The target is the DUF4312 family protein from Stecheria intestinalis.

Target sequence: MQDQLLKTMKRSYEVTASGDKYVNVVGSLFNQMRSKAYEDLGGKPLINLKAEEVYFEDVKVNKYTERFLFLFWPREKKDFTIKARIMVVIDYLDLKEEDIK

Starting antibody Fv, numbered sequentially along each chain: VH: EVQLVESGGGLVQPKGSLKLSCAASGFTFSNFGMNWVRQAPGKGLEWVARIRNKAKSYATYYADSVKDRFTISRDDSQSMLYLQMNNLKTEDTAMYYCVRENGLGRGKSTQYFLHYWGQGTLVTVSA VL: DIQMTQSTSSLSASLGDRVTISCRASQDISKYLNWYQQKPDGTVKVLIYYADYLNSGVPSRFSGSGSGTDYSLTISNLEQEDIATYFCQQTYGDLFTFGGGTKLEIK

All structures and binding outcomes here are computed predictions, and none has been measured in an assay.

## Mutant 1: VL Leu54

With valine in place of VL Leu54, the interface is predicted to bind better. Both residues, in CDR-L2, form backbone-to-backbone hydrogen bonds with target Lys10 and Ser12 and rest against target Arg11. Elsewhere, VL Ser60 loses contact with target Met9.

The contacts do not explain the gain, but β-branched valine favors an extended backbone, which may suit pairing with a target strand. This mutant becomes the baseline.

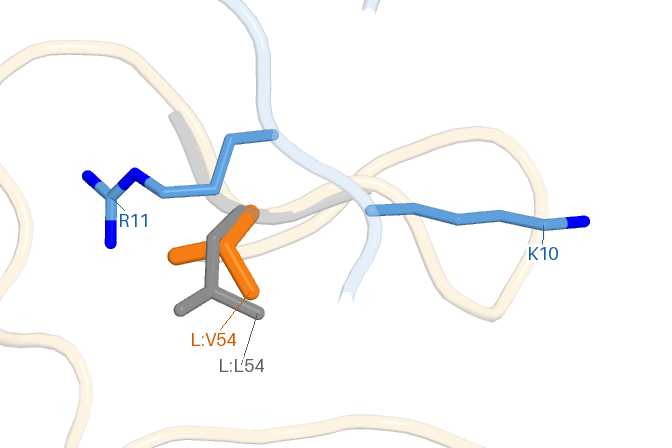
Valine in place of VL Leu54 beside target Lys10 and Arg11, with the old side chain gray, the new one orange and target residues blue. Here and below, any dashes link polar atoms that lie close in one sampled model; some don't hold up in repeat predictions, and the text doesn't count them.

## Mutant 2: VL Asn55

With phenylalanine in place of VL Asn55, the binder's predicted hold is much weaker. The asparagine, also in CDR-L2, hydrogen-bonds to target Arg85 and, through its backbone, to target Arg11. The mutant yields no reliable model of the complex. A bulky ring with no polar atoms probably cannot stand in for the amide, and Asn55 stays.

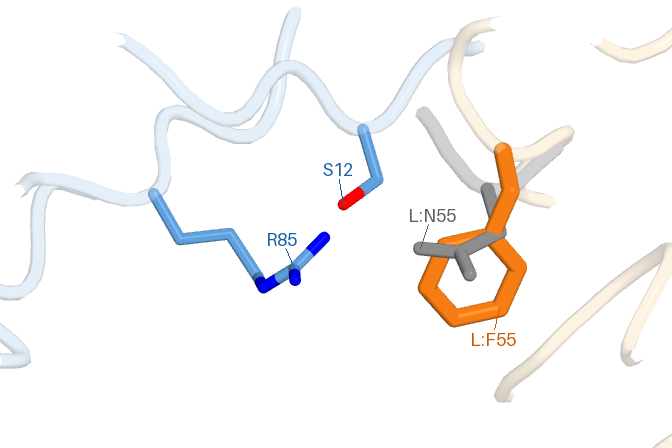
Phenylalanine in place of VL Asn55, with target Ser12 and Arg85.

## Mutant 3: VH Gly33 and His115

Serine in place of VH Gly33 and aspartate in place of VH His115 together produce tighter predicted binding than the baseline. Position 33, in CDR-H1, makes no consistent target contact before or after. In CDR-H3, the aspartate gives up the histidine's hydrogen bond to target Glu14. VH Tyr116 also loses its bond to target Lys83, while VH Gln111 gains one to target Glu53.

The benefit may come indirectly from a resettling of CDR-H3, but neither edit can be credited alone. Both enter the baseline.

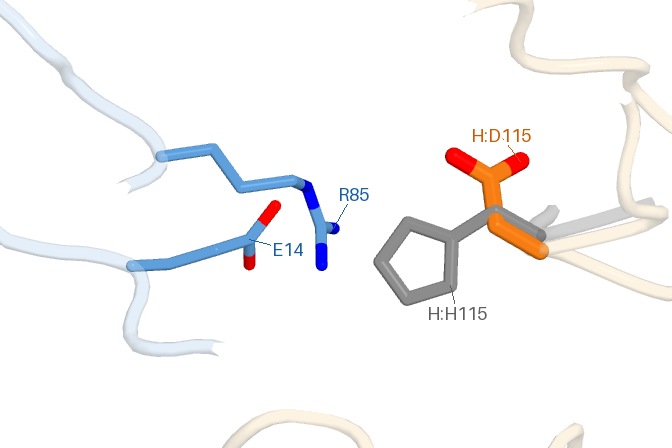
Aspartate in place of VH His115, with target Glu14 and Arg85.

## Mutant 4: VH Leu104

Tryptophan in place of VH Leu104 greatly weakens predicted binding. The leucine, in CDR-H3, lies against target Tyr55 and Arg85. Tryptophan keeps these partners and reaches target Glu57 and Met87, but VH Gln111 loses its bond to Glu53 and VH Phe113 leaves Arg85. The large indole seems to win contacts at the expense of the rest of the loop, so the baseline keeps leucine.

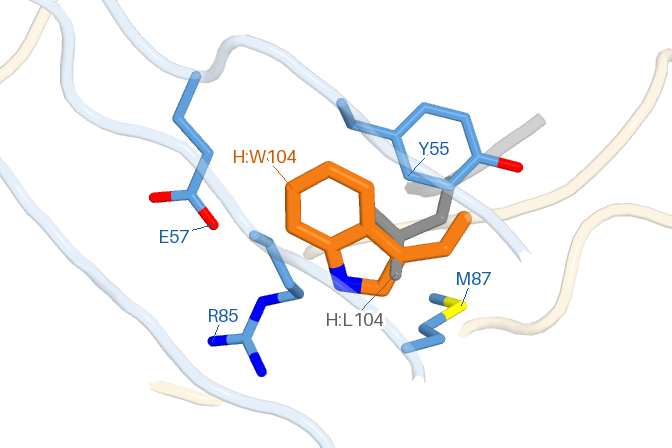
Tryptophan in place of VH Leu104, with target Tyr55, Glu57, Arg85 and Met87.

## Mutant 5: VH Phe32

With histidine in place of VH Phe32, the interface is predicted to bind about as well as before. Neither ring at this CDR-H1 position contacts the target consistently, which is probably why the added polarity matters little. The edit is not carried forward.

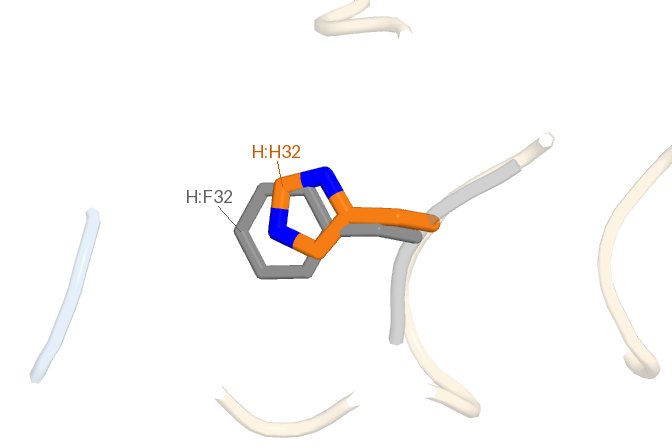
Histidine in place of VH Phe32, with no target residue near enough to draw.

## Mutant 6: VH Gly105 and VL Val54

With tryptophan in place of VH Gly105 and glutamate in place of VL Val54, the modelled hold on the target is far weaker. In the baseline, the glycine's backbone hydrogen-bonds to target Tyr55, and the valine pairs with target Lys10 and Ser12. The mutant has no dependable pose.

Glutamate might seem a good match for target Lys10 and Arg11, but it favors strands less than valine does, and tryptophan may crowd CDR-H3. Either edit could be responsible, and both are dropped.

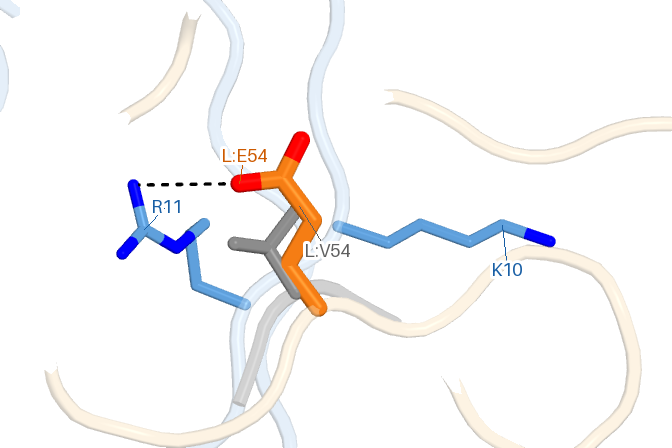
Glutamate in place of VL Val54, with target Lys10 and Arg11.

## Mutant 7: VH Leu104 and VL Ser56

Isoleucine in place of VH Leu104 and tyrosine in place of VL Ser56 produce much looser predicted binding. The serine continues the CDR-L2 backbone pairing at target Ser12, sits against target Tyr13 and Glu14, and hydrogen-bonds to the Glu14 backbone. The mutant cannot be placed on the target with confidence.

Tyrosine may be too large for so close an approach, or isoleucine's branching may spoil the leucine's fit against target Tyr55 and Arg85. The effects cannot be separated, and neither edit is kept.

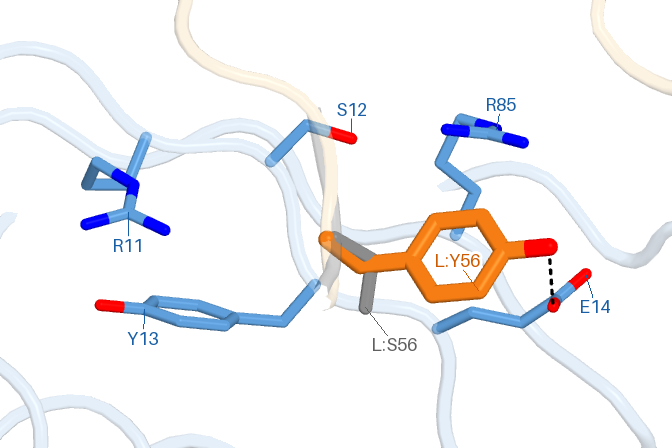
Tyrosine in place of VL Ser56, with target Arg11, Ser12, Tyr13, Glu14 and Arg85.

## Mutant 8: VL Val54

Leucine in place of VL Val54 weakens predicted binding. This reversion preserves the local contacts with target Lys10, Arg11 and Ser12. Farther away, VH Gln111 loses its bond to target Glu53, and VH Asp115 comes near the like charge of target Glu14. Valine is thus preferred in both backgrounds, perhaps because it sets the register of the wider interface, and it stays.

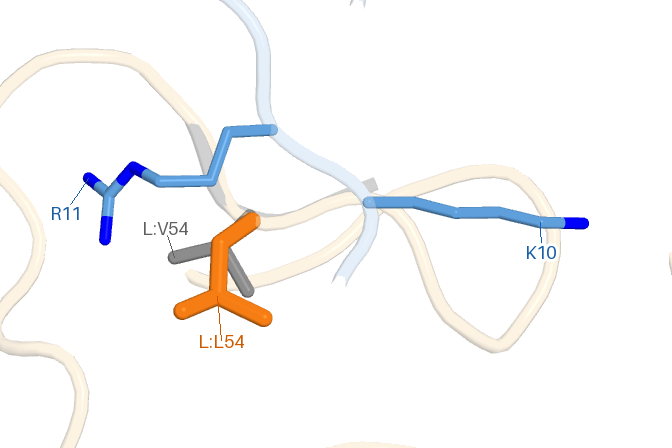
Leucine in place of VL Val54, with target Lys10 and Arg11.

## Mutant 9: VH Gly105

With leucine in place of VH Gly105, the interface is predicted to bind far worse. The backbone bond to target Tyr55 survives, and there are new contacts: VH Leu104 meets target Met87, VL Tyr49 hydrogen-bonds to target Arg85, and VH Arg106 forms a salt bridge with target Glu53. VH Gln111, however, loses its bond to Glu53.

These changes hardly account for so large a decline. The loop may need glycine's backbone freedom, which would also fit the mutant containing tryptophan here. Glycine is retained.

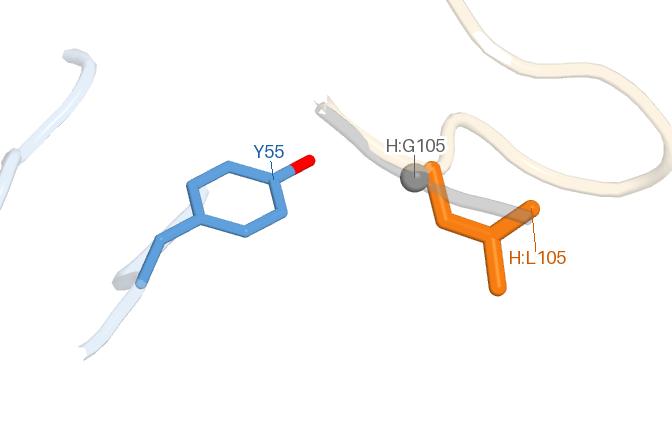
Leucine in place of VH Gly105, with target Tyr55.

## Mutant 10: VH Leu104

With glutamate in place of VH Leu104, the binder's computed hold is much weaker. The leucine's packing against target Tyr55 and Arg85 disappears, and glutamate forms no lasting contact, even with the arginine. VH Asp115 approaches target Glu14, and VL Ser60 loses a hydrogen bond that the baseline makes to the backbone of target Asp40.

Taken with the tryptophan and isoleucine mutants, this suggests a site that suits leucine's particular nonpolar shape. The baseline stands.

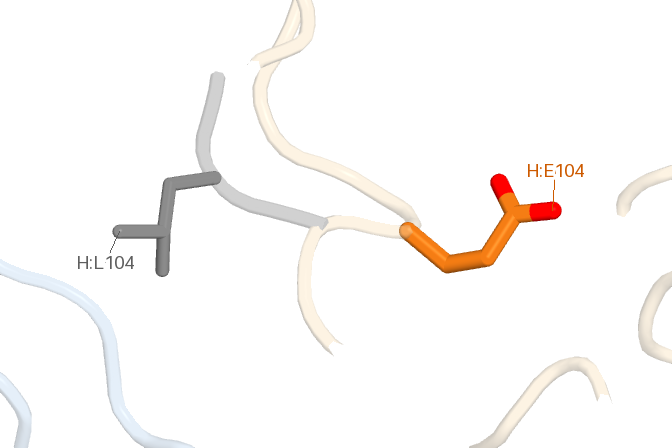
Glutamate in place of VH Leu104, with the old binder laid onto the new pose and no target residue near enough to draw.

## Mutant 11: VH Phe113 and VL Tyr53

Tryptophan in place of VH Phe113 and glutamate in place of VL Tyr53 produce far looser predicted binding. In the baseline, the phenylalanine in CDR-H3 lies against target Arg85, and the tyrosine in CDR-L2 covers target Lys10, Arg11 and Met87. No trustworthy pose emerges for the mutant.

Glutamate lacks the ring's broad packing surface, while tryptophan may overfill the space beside Arg85. Either could explain the loss, and both are discarded.

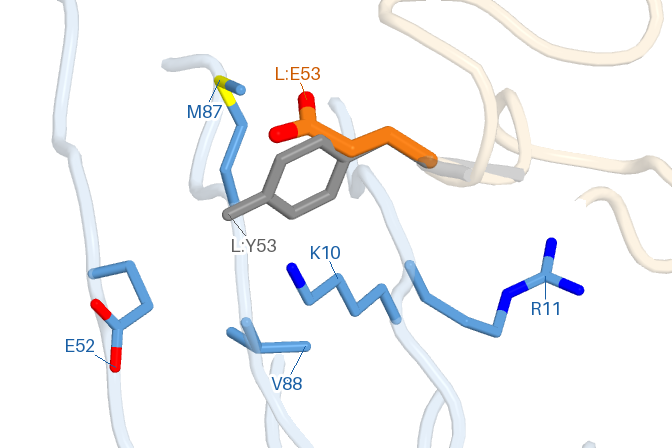
Glutamate in place of VL Tyr53, with the mutant laid onto the baseline pose beside target Lys10, Arg11, Glu52, Met87 and Val88.

## Mutant 12: VH Asn102

Leucine in place of VH Asn102 weakens modelled binding. The asparagine, in CDR-H3, hydrogen-bonds to target Glu57, whereas leucine only grazes Glu57 and Arg85. VH Phe113 leaves Arg85, and target Glu53 exchanges its bond with VH Gln111 for a salt bridge with VH Arg106. A carboxylate is probably better served by an amide than by a hydrocarbon, and asparagine remains.

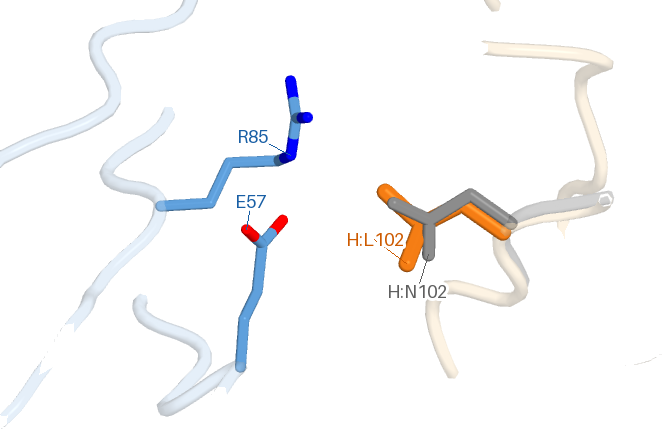
Leucine in place of VH Asn102, with target Glu57 and Arg85.

## Mutant 13: VH Ser109 and Gln111

With arginine in place of VH Ser109 and histidine in place of VH Gln111, both in CDR-H3, the interface is expected to bind better. Position 109 has no persistent target contact in either form. The histidine preserves the hydrogen bond to target Glu53 and adds packing against Glu53 and target Met87.

An imidazole offers both a hydrogen-bond donor and a flat face, which is a plausible source of the gain, although an indirect contribution from the arginine cannot be excluded. Both edits join the baseline.

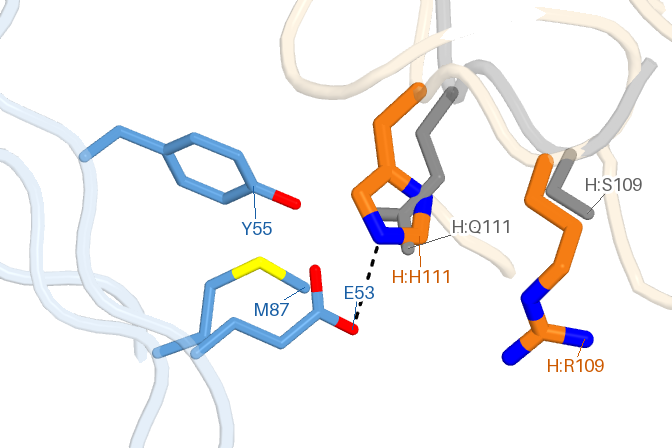
Arginine in place of VH Ser109 and histidine in place of VH Gln111, with target Glu53, Tyr55 and Met87.

## Mutant 14: VL Val54

With arginine in place of VL Val54, the binder's predicted hold is far weaker. The valine's pairing with the target strand gives way to an uncertain pose. Repulsion from target Lys10 and Arg11 may contribute, but the leucine and glutamate mutants suggest a broader preference for a short, β-branched side chain. Valine is kept.

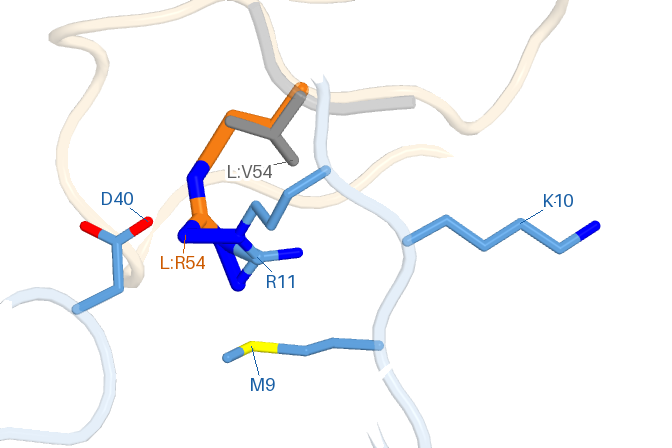
Arginine in place of VL Val54, with target Met9, Lys10, Arg11 and Asp40.

## Mutant 15: VH Asn102 and VL Tyr53

Leucine in place of VH Asn102 and arginine in place of VL Tyr53 produce much looser predicted binding. The edits remove the amide that bonds to target Glu57 and the ring that covers target Lys10, Arg11 and Met87, and no convincing complex results.

The leucine alone cost less in an earlier baseline, so the arginine probably adds to the damage. Since the mutant with glutamate at position 53 also fares badly, the missing ring may matter more than the sign of the charge. Neither edit is adopted.

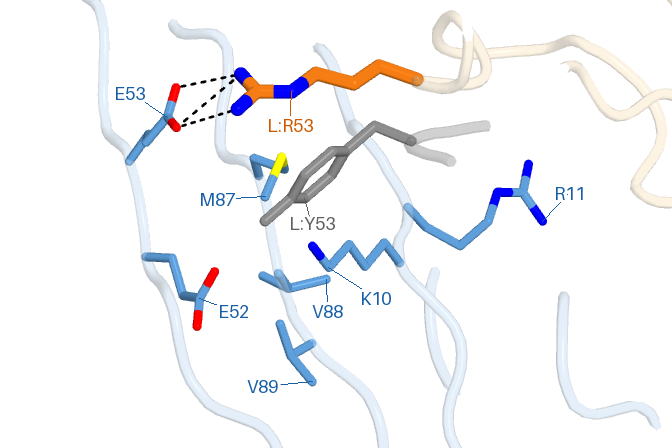
Arginine in place of VL Tyr53, with target Lys10, Arg11, Glu52, Glu53, Met87, Val88 and Val89.

## Mutant 16: VL Tyr49

Glutamine in place of VL Tyr49 weakens predicted binding. Like the framework tyrosine, glutamine hydrogen-bonds to target Ser12 and packs against Ser12 and Met87, and it adds a bond to target Arg85. CDR-H3 also gains contacts: VH Leu104 with target Met87, VH Gly105 with target Tyr55, and VH Arg106 with target Glu53.

VH His111, however, loses its bond to Glu53 and its packing against Met87. The tyrosine ring may help support that arrangement, so it stays.

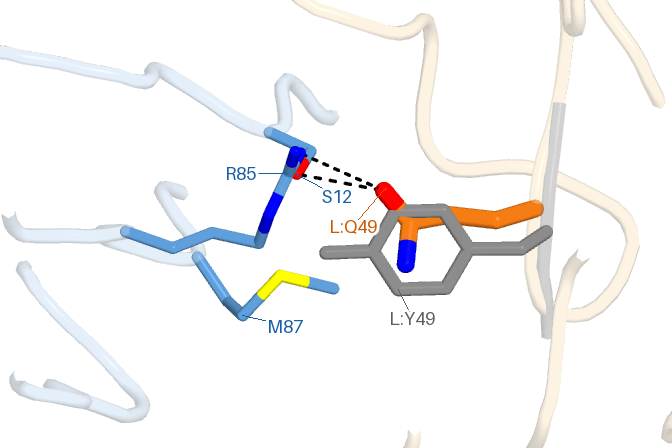
Glutamine in place of VL Tyr49, with target Ser12, Arg85 and Met87.

## What the target wants from a binder

The best design is mutant 13, which carries VH Ser33, Arg109, His111 and Asp115, together with VL Val54. It is predicted to bind far better than the starting antibody, with a confidently modelled interface.

Final sequence: VH: EVQLVESGGGLVQPKGSLKLSCAASGFTFSNFSMNWVRQAPGKGLEWVARIRNKAKSYATYYADSVKDRFTISRDDSQSMLYLQMNNLKTEDTAMYYCVRENGLGRGKRTHYFLDYWGQGTLVTVSA VL: DIQMTQSTSSLSASLGDRVTISCRASQDISKYLNWYQQKPDGTVKVLIYYADYVNSGVPSRFSGSGSGTDYSLTISNLEQEDIATYFCQQTYGDLFTFGGGTKLEIK

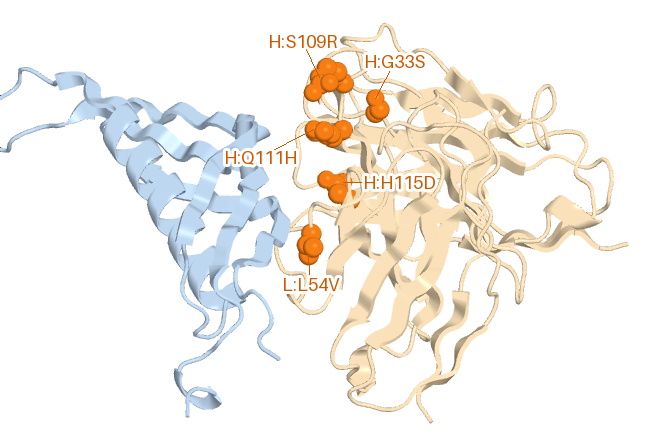
The whole final complex, with the target pale blue, the binder pale orange and side chains that differ from the start as orange spheres.

The predictions favor a CDR-L2 that pairs backbone to backbone with the target strand at Lys10 and Ser12. They support β-branched valine at VL 54 and a small polar amide at VL 55 for target Arg85. Less certainly, because these were only changed alongside other residues, they support serine at VL 56 and an aromatic ring at VL 53. VL Tyr49 is preferred against target Ser12 and Met87, and VL Asp52, never varied, supplies a salt bridge to target Lys10.

In CDR-H3, the predictions favor hydrogen-bond donors for the target's glutamates: VH Asn102 for Glu57 and VH His111 for Glu53. They also favor leucine at VH 104 against target Tyr55 and Arg85, and flexible glycine at VH 105. VH Phe113 adds packing against Arg85, though its role is not tested alone.

The models disfavor extra bulk at VL 55, VH 104 and VH 105, and charged replacements for the packing residues at VL 53, VL 54 and VH 104. New contacts are no guarantee of improvement: several mutants that gain them while breaking the bond from VH 111 to target Glu53 are predicted to bind worse.